A binder at this site has to cover hydrophobic patches that lie among acidic and basic side chains, on a surface made of helices, a short strand and its flanking loops. The target is rubrerythrin from Caldanaerobius, and the binder is a nanobody.

Target sequence: MTEYYDFISKVYYALIDEAKAIKSYNVLLKMAPEEDIEIIKSIIEDEEKHYRYFLSMYMSMTYQAPPMFEIEVHLADEYADALEDALNDELGAAKYYMQILLLAPNMYYKERIHSIIVDEQIHATKLEHVYVKED

Starting nanobody: QVQLQESGGGSVQAGGSLRLSCVASGSIRSFFLVDWYRQAPGKQRELVAGIFGDVPPSYGDFVKGRFTISRDNAKNTVYLQMDSLKPEDTAVYYCAALAIVSTDKVAFYWGHGTQVTVSS

The predicted pose of the binder on its target:
């Protein structure tokens, strides 16, 4: 009972976090030099999938639509700083989503969340690569 | 206060077609990501179709090419064209959106839903 509500509230937080990520990367894309555009687009495509996975998990577990929410996104003015912030956000998300994985009620959700955690770590690696090759 | 308004639902015989619309209110500057979901009585909401940026649209497995999602940015409207309708498609259809409300703000909204009834 308590574990169920904890899982649901964390999934709702993850949904909001993924929505923030999608918007953040779309802003970052407008700042990016041409050689970085495809990498950032690939990350955005993954975040869109993650958003839908968490939305579906919420609705499947609760039989209800999640509450409406609003997010605000502010990136650093400099591209390199915004990249570093995005990298740190990916690592933070991976750690947080591990808490969700541990609460997941079945293997199907555990496997789905594990794949999302792997994607977040891959994104952090890609962003590190982009960051170190600047200039 | 209605942020998203669905329309175009109704009753149709099997094999027929309907076109659903989801229109954003004036407080919404544009759609960022838009999905159509459906919910039959006693069932969970399930993804029908989704559209985001230049990415190819996503469709639920049950769609099997019968439905097409599209958008008209000038009208702040997203459409779901539903062809070859089956009784199993009977449900309330909802749009869900991540909508741009200002330069830095995105909001998540559900519409109120529109009923689709397909008789055999």
């Amino acid at each position: 009972m308590t574990e169920y509500y904890d899982f649901i509230s964390k999934v709702y937080y993850a949904l909001i976090d993924e929505a923030k990520a999608i918007k953040s990367y779309n802003v970052l894309l407008k700042m990016a030099p041409e050689e970085d555009i495809e990498i950032i687009k690939s990350i955005i495509e993954d975040e869109e999938k993650h958003y839908r996975y968490f939305l579906s998990m919420y609705m499947s577990m609760t039989y209800q639509a999640p509450p409406m929410f609003e997010i605000e996104v502010h990136l650093a003015d400099e591209y390199a700083d915004a990249l570093e912030d995005a990298l740190n956000d990916e690592l933070g998300a991976a750690k947080y989503y591990m808490q969700i994985l541990l609460l997941a009620p079945n293997m199907y959700y555990k496997e789905r969340i594990h794949s999302i955690i792997v994607d977040e770590q891959i994104h952090a690696t890609k962003l590190e690569h982009v960051y170190v090759k600047e200039d | 206060q209605v942020q998203l308004q669905e329309s175009g639902g109704g009753s149709v015989q099997a094999g027929g077609s309907l076109r659903l619309s989801c229109v954003a209110s004036g407080s919404i500057r544009s759609f960022f990501l838009v999905d159509w979901y459906r919910q039959a009585p006693g069932k969970q909401r399930e993804l029908v179709a989704g559209i985001f940026g230049d990415v190819p649209p996503s469709y639920g497995d049950f769609v099997k090419g019968r439905f097409t999602i599209s958008r008209d940015n000038a009208k702040n409207t997203v459409y779901l064209q539903m062809d070859s309708l089956k009784p199993e498609d009977t449900a309330v259809y909802y749009c869900a959106a991540l909508a741009i409300v200002s330069t830095d703000k995105v909001a998540f909204y559900w519409g109120h839903g529109t009923q689709v009834t397909v008789s055999s």

Numbering runs sequentially along each chain and follows no antibody scheme. All structures and binding changes here are computed, and none is measured in the lab. Each trial alters the parent, meaning the best design up to that point, and is compared with it.

Trial 1 substitutes F to L at position 52, in CDR2, where the ring rests against target I22, I44 and E48. With leucine there, the predicted affinity stays about where it was. L52 reaches only E48, and the backbone of binder T103 loses its hydrogen bond to target K23. The ring's contacts with the isoleucines appear dispensable here, but with no gain the parent stays.

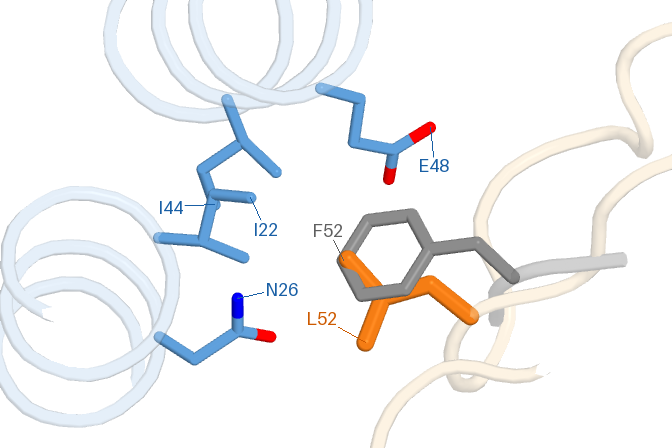
F to L at position 52 beside target I22, N26, I44 and E48, with the old side chain gray, the new one orange and target residues blue. Dashes in these pictures mark polar contacts in a single prediction; the text follows the consensus of the predictions, so the two can differ.

Trial 2 combines V to K at position 55, in CDR2, with V to F at position 106, in CDR3. V55 grazes target E45 and E48, while V106 lies against target K23 and I71 and pairs its backbone with I71. Once both are in the sequence, affinity is expected to be much lower. K55 forms a salt bridge with E48 and F106 keeps the valine's contacts, so the contacts do not explain the loss.

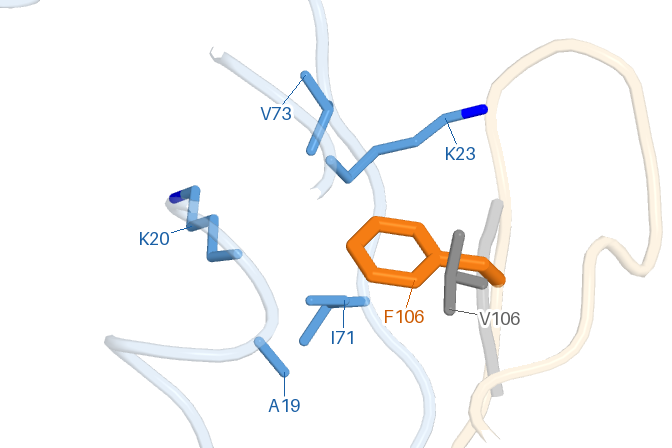
V to F at position 106, with target A19, K20, K23, I71 and V73.

Trial 3 makes F to V at position 32, in CDR1, and V to R at position 106. F32 covers target I22, K23 and N26, and V106 also meets K23. Versus the parent, this variant is probably a far weaker binder. No reliable binding arrangement emerges. Valine may leave the patch at I22 uncovered, or arginine may repel K23, and the trial cannot separate the two.

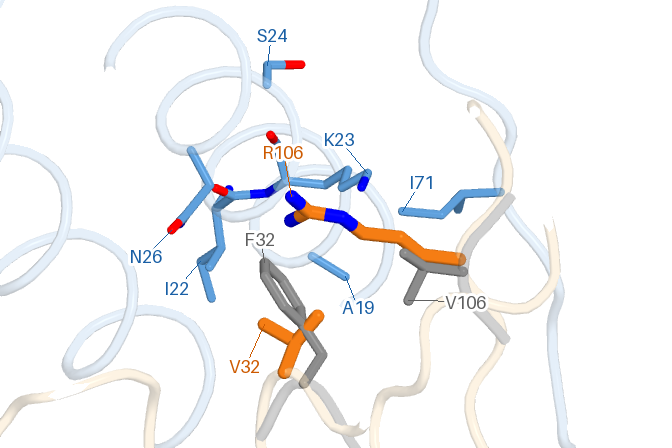
V to R at position 106 and F to V at position 32, laid onto the parent's pose, with target A19, I22, K23, S24, N26 and I71.

Trial 4 pairs I to P at position 51, in CDR2, with Y to F at position 109, in CDR3. I51 only brushes target R52, and Y109 leans on target M68. Against the target, the pair makes for a worse binder in the prediction. Both new residues keep those contacts, but binder F52 leaves target I22, I44 and E48. Proline may distort CDR2, though the missing tyrosine hydroxyl could also matter.

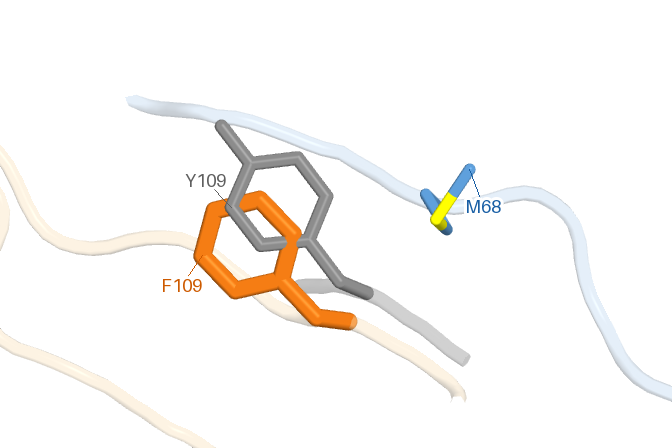
Y to F at position 109, with target M68.

Trial 5 substitutes L to M at position 33, a CDR1 residue touching target Y51. Introduced into this binder, methionine is predicted to be neutral for binding. The flexible side chain reaches target E48 and R52 as well as Y51, while binder F52 loses target I22 and binder L98 loses target F69. Gains and losses may cancel, and the parent is retained.

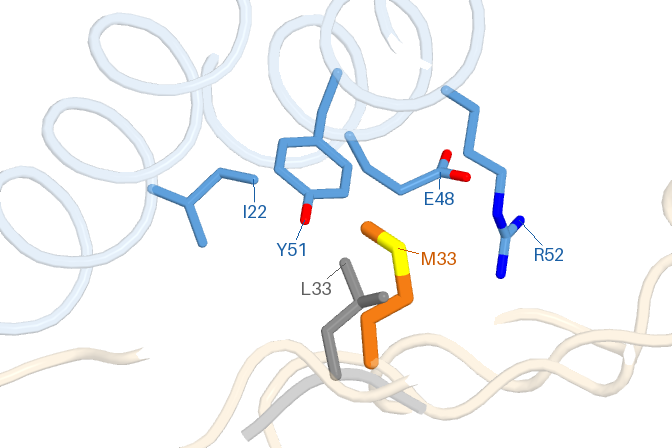
L to M at position 33, with target I22, E48, Y51 and R52.

Trial 6 substitutes D to N at position 35, in CDR1, where the aspartate forms a salt bridge with target R52. With asparagine, the computed affinity falls steeply, and the binder has no dependable placement. Asparagine is nearly the same size but neutral, so this single substitution points to the charge pair as an anchor.

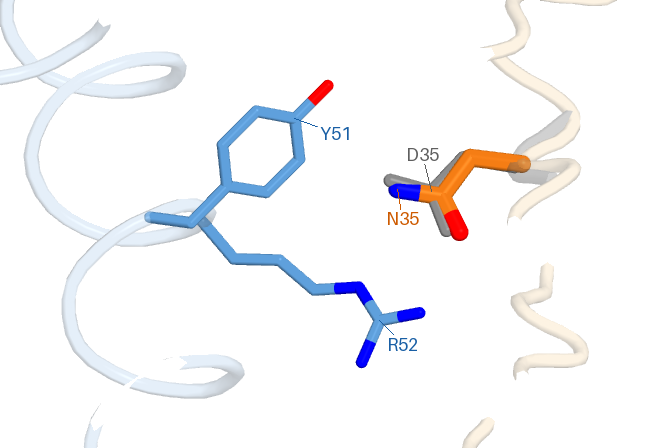
D to N at position 35, laid onto the parent's pose, with target Y51 and R52.

Trial 7 joins D to N at position 35 to F to Y at position 108, in CDR3. D35 pairs with target R52, while F108 nestles among target Y51, L55, P66 and F69 and hydrogen bonds to the F69 backbone. Once both are present, predicted affinity is far lower, again with no trustworthy complex. N35 does this alone, so the tyrosine cannot be judged, except that it offers no rescue.

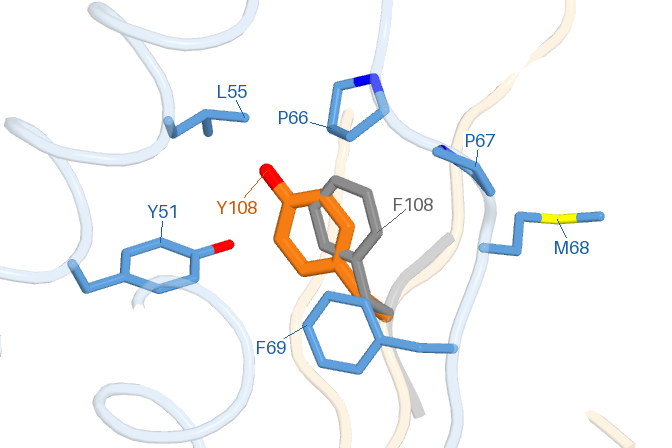
F to Y at position 108, laid onto the parent's pose, with target Y51, L55, P66, P67, M68 and F69.

Trial 8 makes K to R at position 105 and V to L at position 106, both in CDR3. K105 lies along target E72, and V106 against target K23 and I71. Versus the parent, the variant is probably the stronger binder, and it becomes the new parent. Both residues keep their partners, including the backbone pairing with I71. Binder D104 no longer sits close to the like charge of E72, though binder T103 loses its bond to K23. Less repulsion or a snugger leucine could explain the gain, but neither substitution can be credited alone.

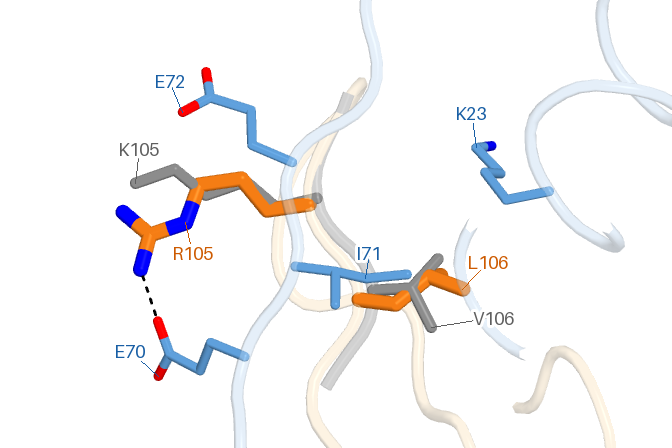
V to L at position 106 and K to R at position 105, with target K23, E70, I71 and E72.

Trial 9 combines F to T at position 32 with G to A at position 50, in CDR2. F32 spans target I22, K23 and N26, and G50 is at the fringe of target R52. Against the target, these make for a much worse predicted binder. T32 only skims I22, A50 still has little contact with R52, and binder L47 loses R52. A small polar residue probably covers the ring's patch poorly, although the added methyl at 50 may share the blame.

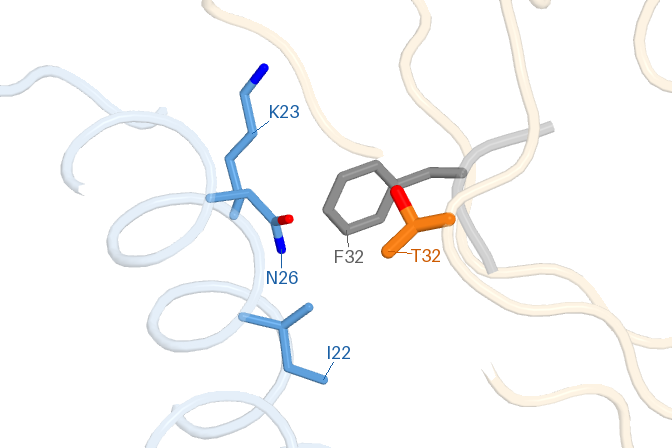
F to T at position 32, with target I22, K23 and N26.

Trial 10 substitutes A to W at position 107, in CDR3, which touches target E70. Introduced into the parent, tryptophan is a large setback for modelled binding. W107 still meets E70, but neighboring binder F108 loses target L55. The bulky indole may shift the segment that pairs with the target's strand.

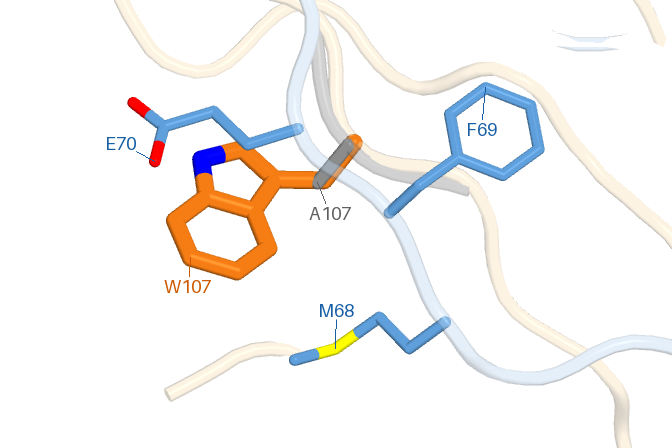
A to W at position 107, with target M68, F69 and E70.

Trial 11 makes T to Q at position 103, in CDR3, and L to V at position 106. T103 makes marginal contact with target K23, and L106 sits against K23 and target I71. With these substitutions, the predicted affinity falls. The Q103 backbone hydrogen bonds to K23, and V106 keeps the leucine's partners. The result fits a preference for leucine at 106, without isolating it from the glutamine.

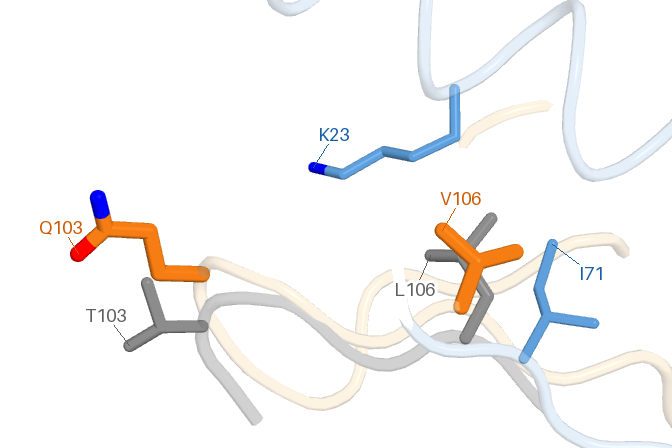
L to V at position 106 and T to Q at position 103, with target K23 and I71.

Trial 12 substitutes R to Y at position 105, where arginine lies beside target E72. Once tyrosine is in the sequence, affinity is expected to be lower. Y105 touches target I71 as well as E72, but binder D104 is again close to E72. A positive charge probably suits this acidic stretch better than a neutral ring.

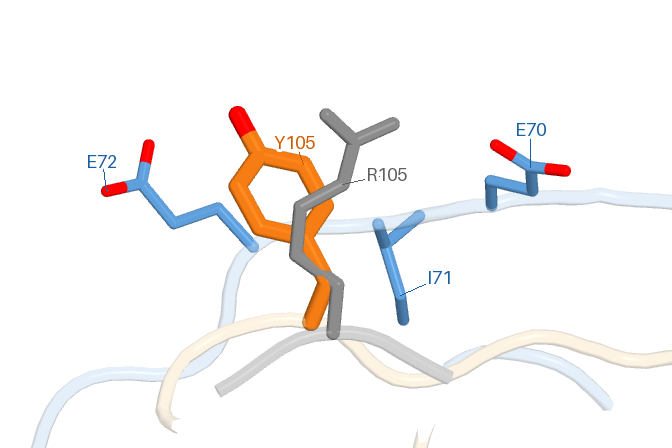
R to Y at position 105, with target E70, I71 and E72.

Trial 13 substitutes D to G at position 104, in CDR3. The aspartate touches target H74 and pairs its backbone with target V73. Versus the parent, the glycine variant is probably the stronger binder, and it is carried forward. The G104 backbone bonds to target K23 instead. Binder L98 gains target I22, binder I100 gains K23, and binder Q39 hydrogen bonds to the backbone of target Y63. Glycine may let the loop settle more closely, while removing a negative charge from an acidic neighborhood.

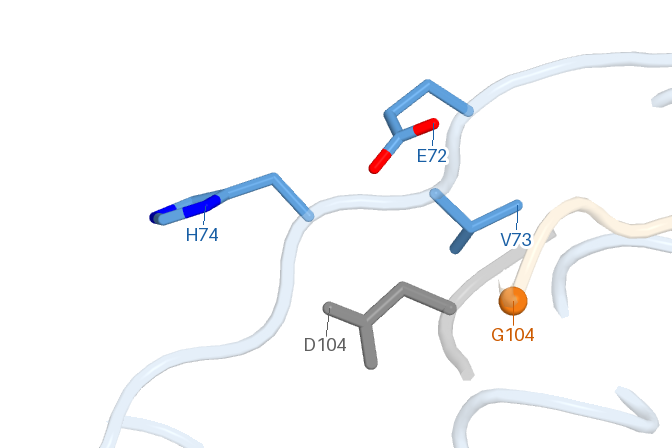
D to G at position 104, with target E72, V73 and H74.

Trial 14 pairs F to L at position 32 with F to Y at position 52. Both rings touch target I22, with F32 also on target K23 and N26, and F52 on target I44 and E48. Against the target, the pair makes for an essentially unchanged binder in the prediction, so the parent stays. L32 keeps only K23, while Y52 holds I44 and E48 and hydrogen bonds to N26. That bond may offset the lost packing, or leucine may simply be adequate at 32.

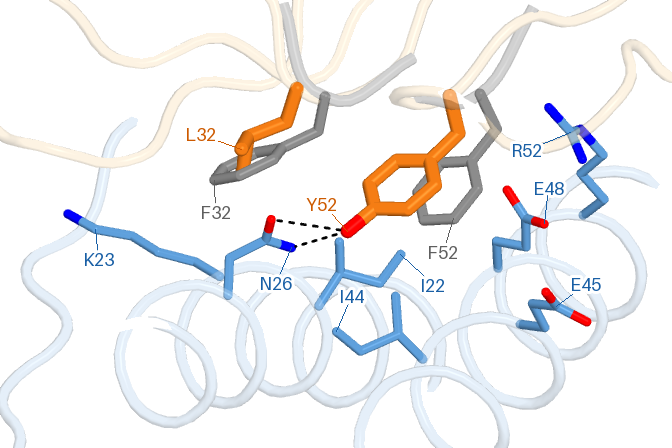
F to Y at position 52 and F to L at position 32, with target I22, K23, N26, I44, E45, E48 and R52.

Trial 15 combines F to Y at position 52 with A to G at position 107. F52 contacts target I22, I44 and E48, and A107 contacts target E70. Introduced together, they are a predicted setback for binding. Y52 again bonds to target N26 but otherwise keeps only I44. G107 scarcely reaches target F69 and E70, binder L106 loses target K20, and binder F108 loses target M68. Since Y52 is tolerated alongside L32, the likelier culprit is glycine, which may loosen the paired strand.

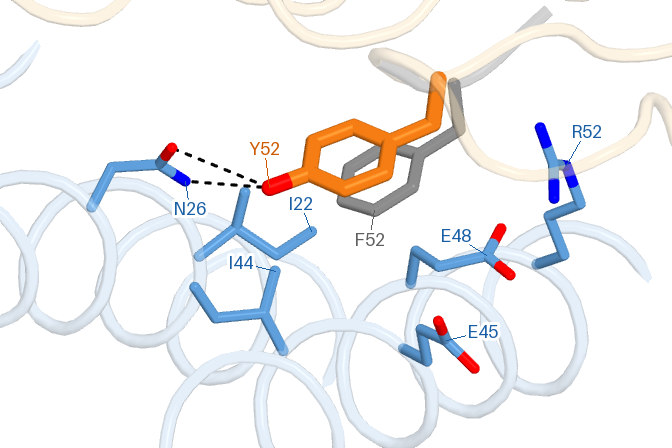
F to Y at position 52, with target I22, N26, I44, E45, E48 and R52.

Trial 16 makes F to Y at position 52 and F to R at position 108. F52 rests on target I22, I44 and E48, and F108 is surrounded by target Y51, L55 and P66 through F69. With both substitutions, computed affinity falls sharply, and no credible binding mode remains. Arginine is the likelier cause, since it brings a charge into a largely hydrophobic pocket.

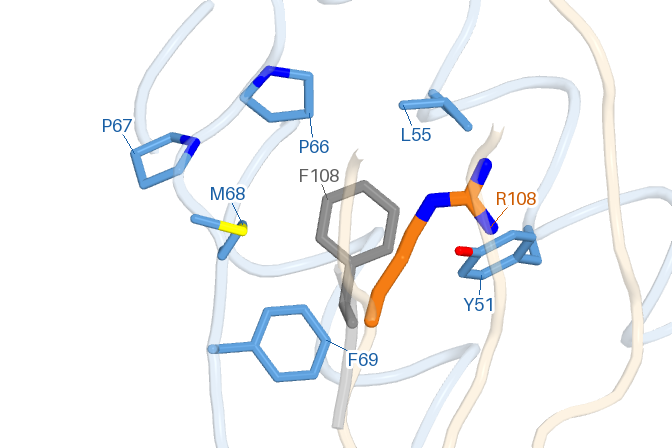
F to R at position 108, laid onto the parent's pose, with target Y51, L55, P66, P67, M68 and F69.

Trial 17 joins D to E at position 35 to G to Y at position 50. D35 forms the salt bridge with target R52, which G50 only grazes. Once these are in the sequence, predicted affinity is much lower, and the binder's placement is uncertain. Glutamate keeps the charge but may be too long, or tyrosine may crowd the space around R52.

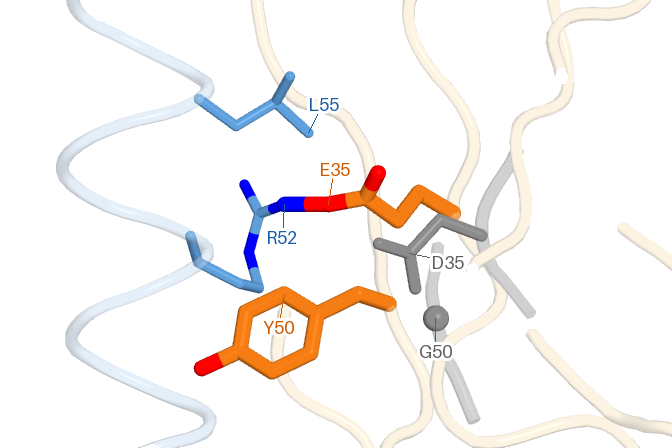
D to E at position 35 and G to Y at position 50, with target R52 and L55.

The best design overall comes from trial 13 and carries G104, R105 and L106. It is predicted to bind far better than the starting nanobody, and its interface is modelled with confidence.

Final sequence: QVQLQESGGGSVQAGGSLRLSCVASGSIRSFFLVDWYRQAPGKQRELVAGIFGDVPPSYGDFVKGRFTISRDNAKNTVYLQMDSLKPEDTAVYYCAALAIVSTGRLAFYWGHGTQVTVSS

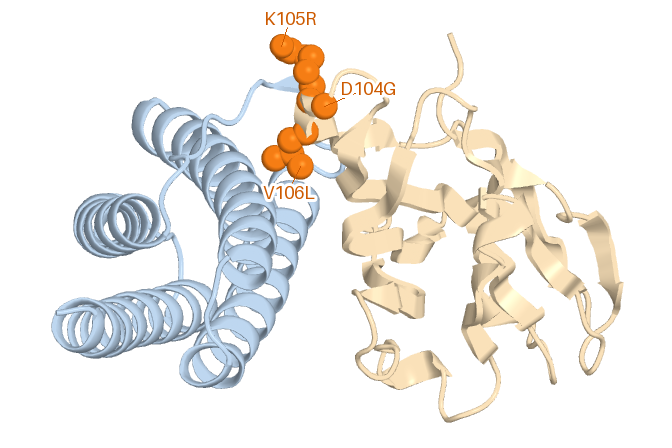
The whole final complex, with the target pale blue, the binder pale orange and the side chains that differ from the start as orange spheres.

The predictions favor a binder whose CDR3 pairs with the target's strand, through the backbones of binder L106 and F108 to target I71 and F69. Along this segment they favor glycine at 104, arginine at 105, which in the final model forms salt bridges with target E70 and E72, and leucine at 106, against target A19, K20, K23, I71 and V73. Alanine suits 107, and phenylalanine at 108 fills the pocket by target Y51 and L55. Binder Y37, R45 and W110 cover target M59 from the framework, though no trial varies them.

On the helices, the predictions favor aspartate at binder position 35 to pair with target R52, and a sizeable hydrophobic residue at 32 near target K23. Binder positions 33 and 52 accept conservative substitutions without gain. The clearest things to avoid are a neutral residue at 35, tryptophan at 107 and tyrosine in place of arginine at 105. Paired substitutions also argue, less firmly, against small residues at 32, larger ones at 50, proline at 51, glycine at 107, a ring at 106 and arginine at 106 or 108.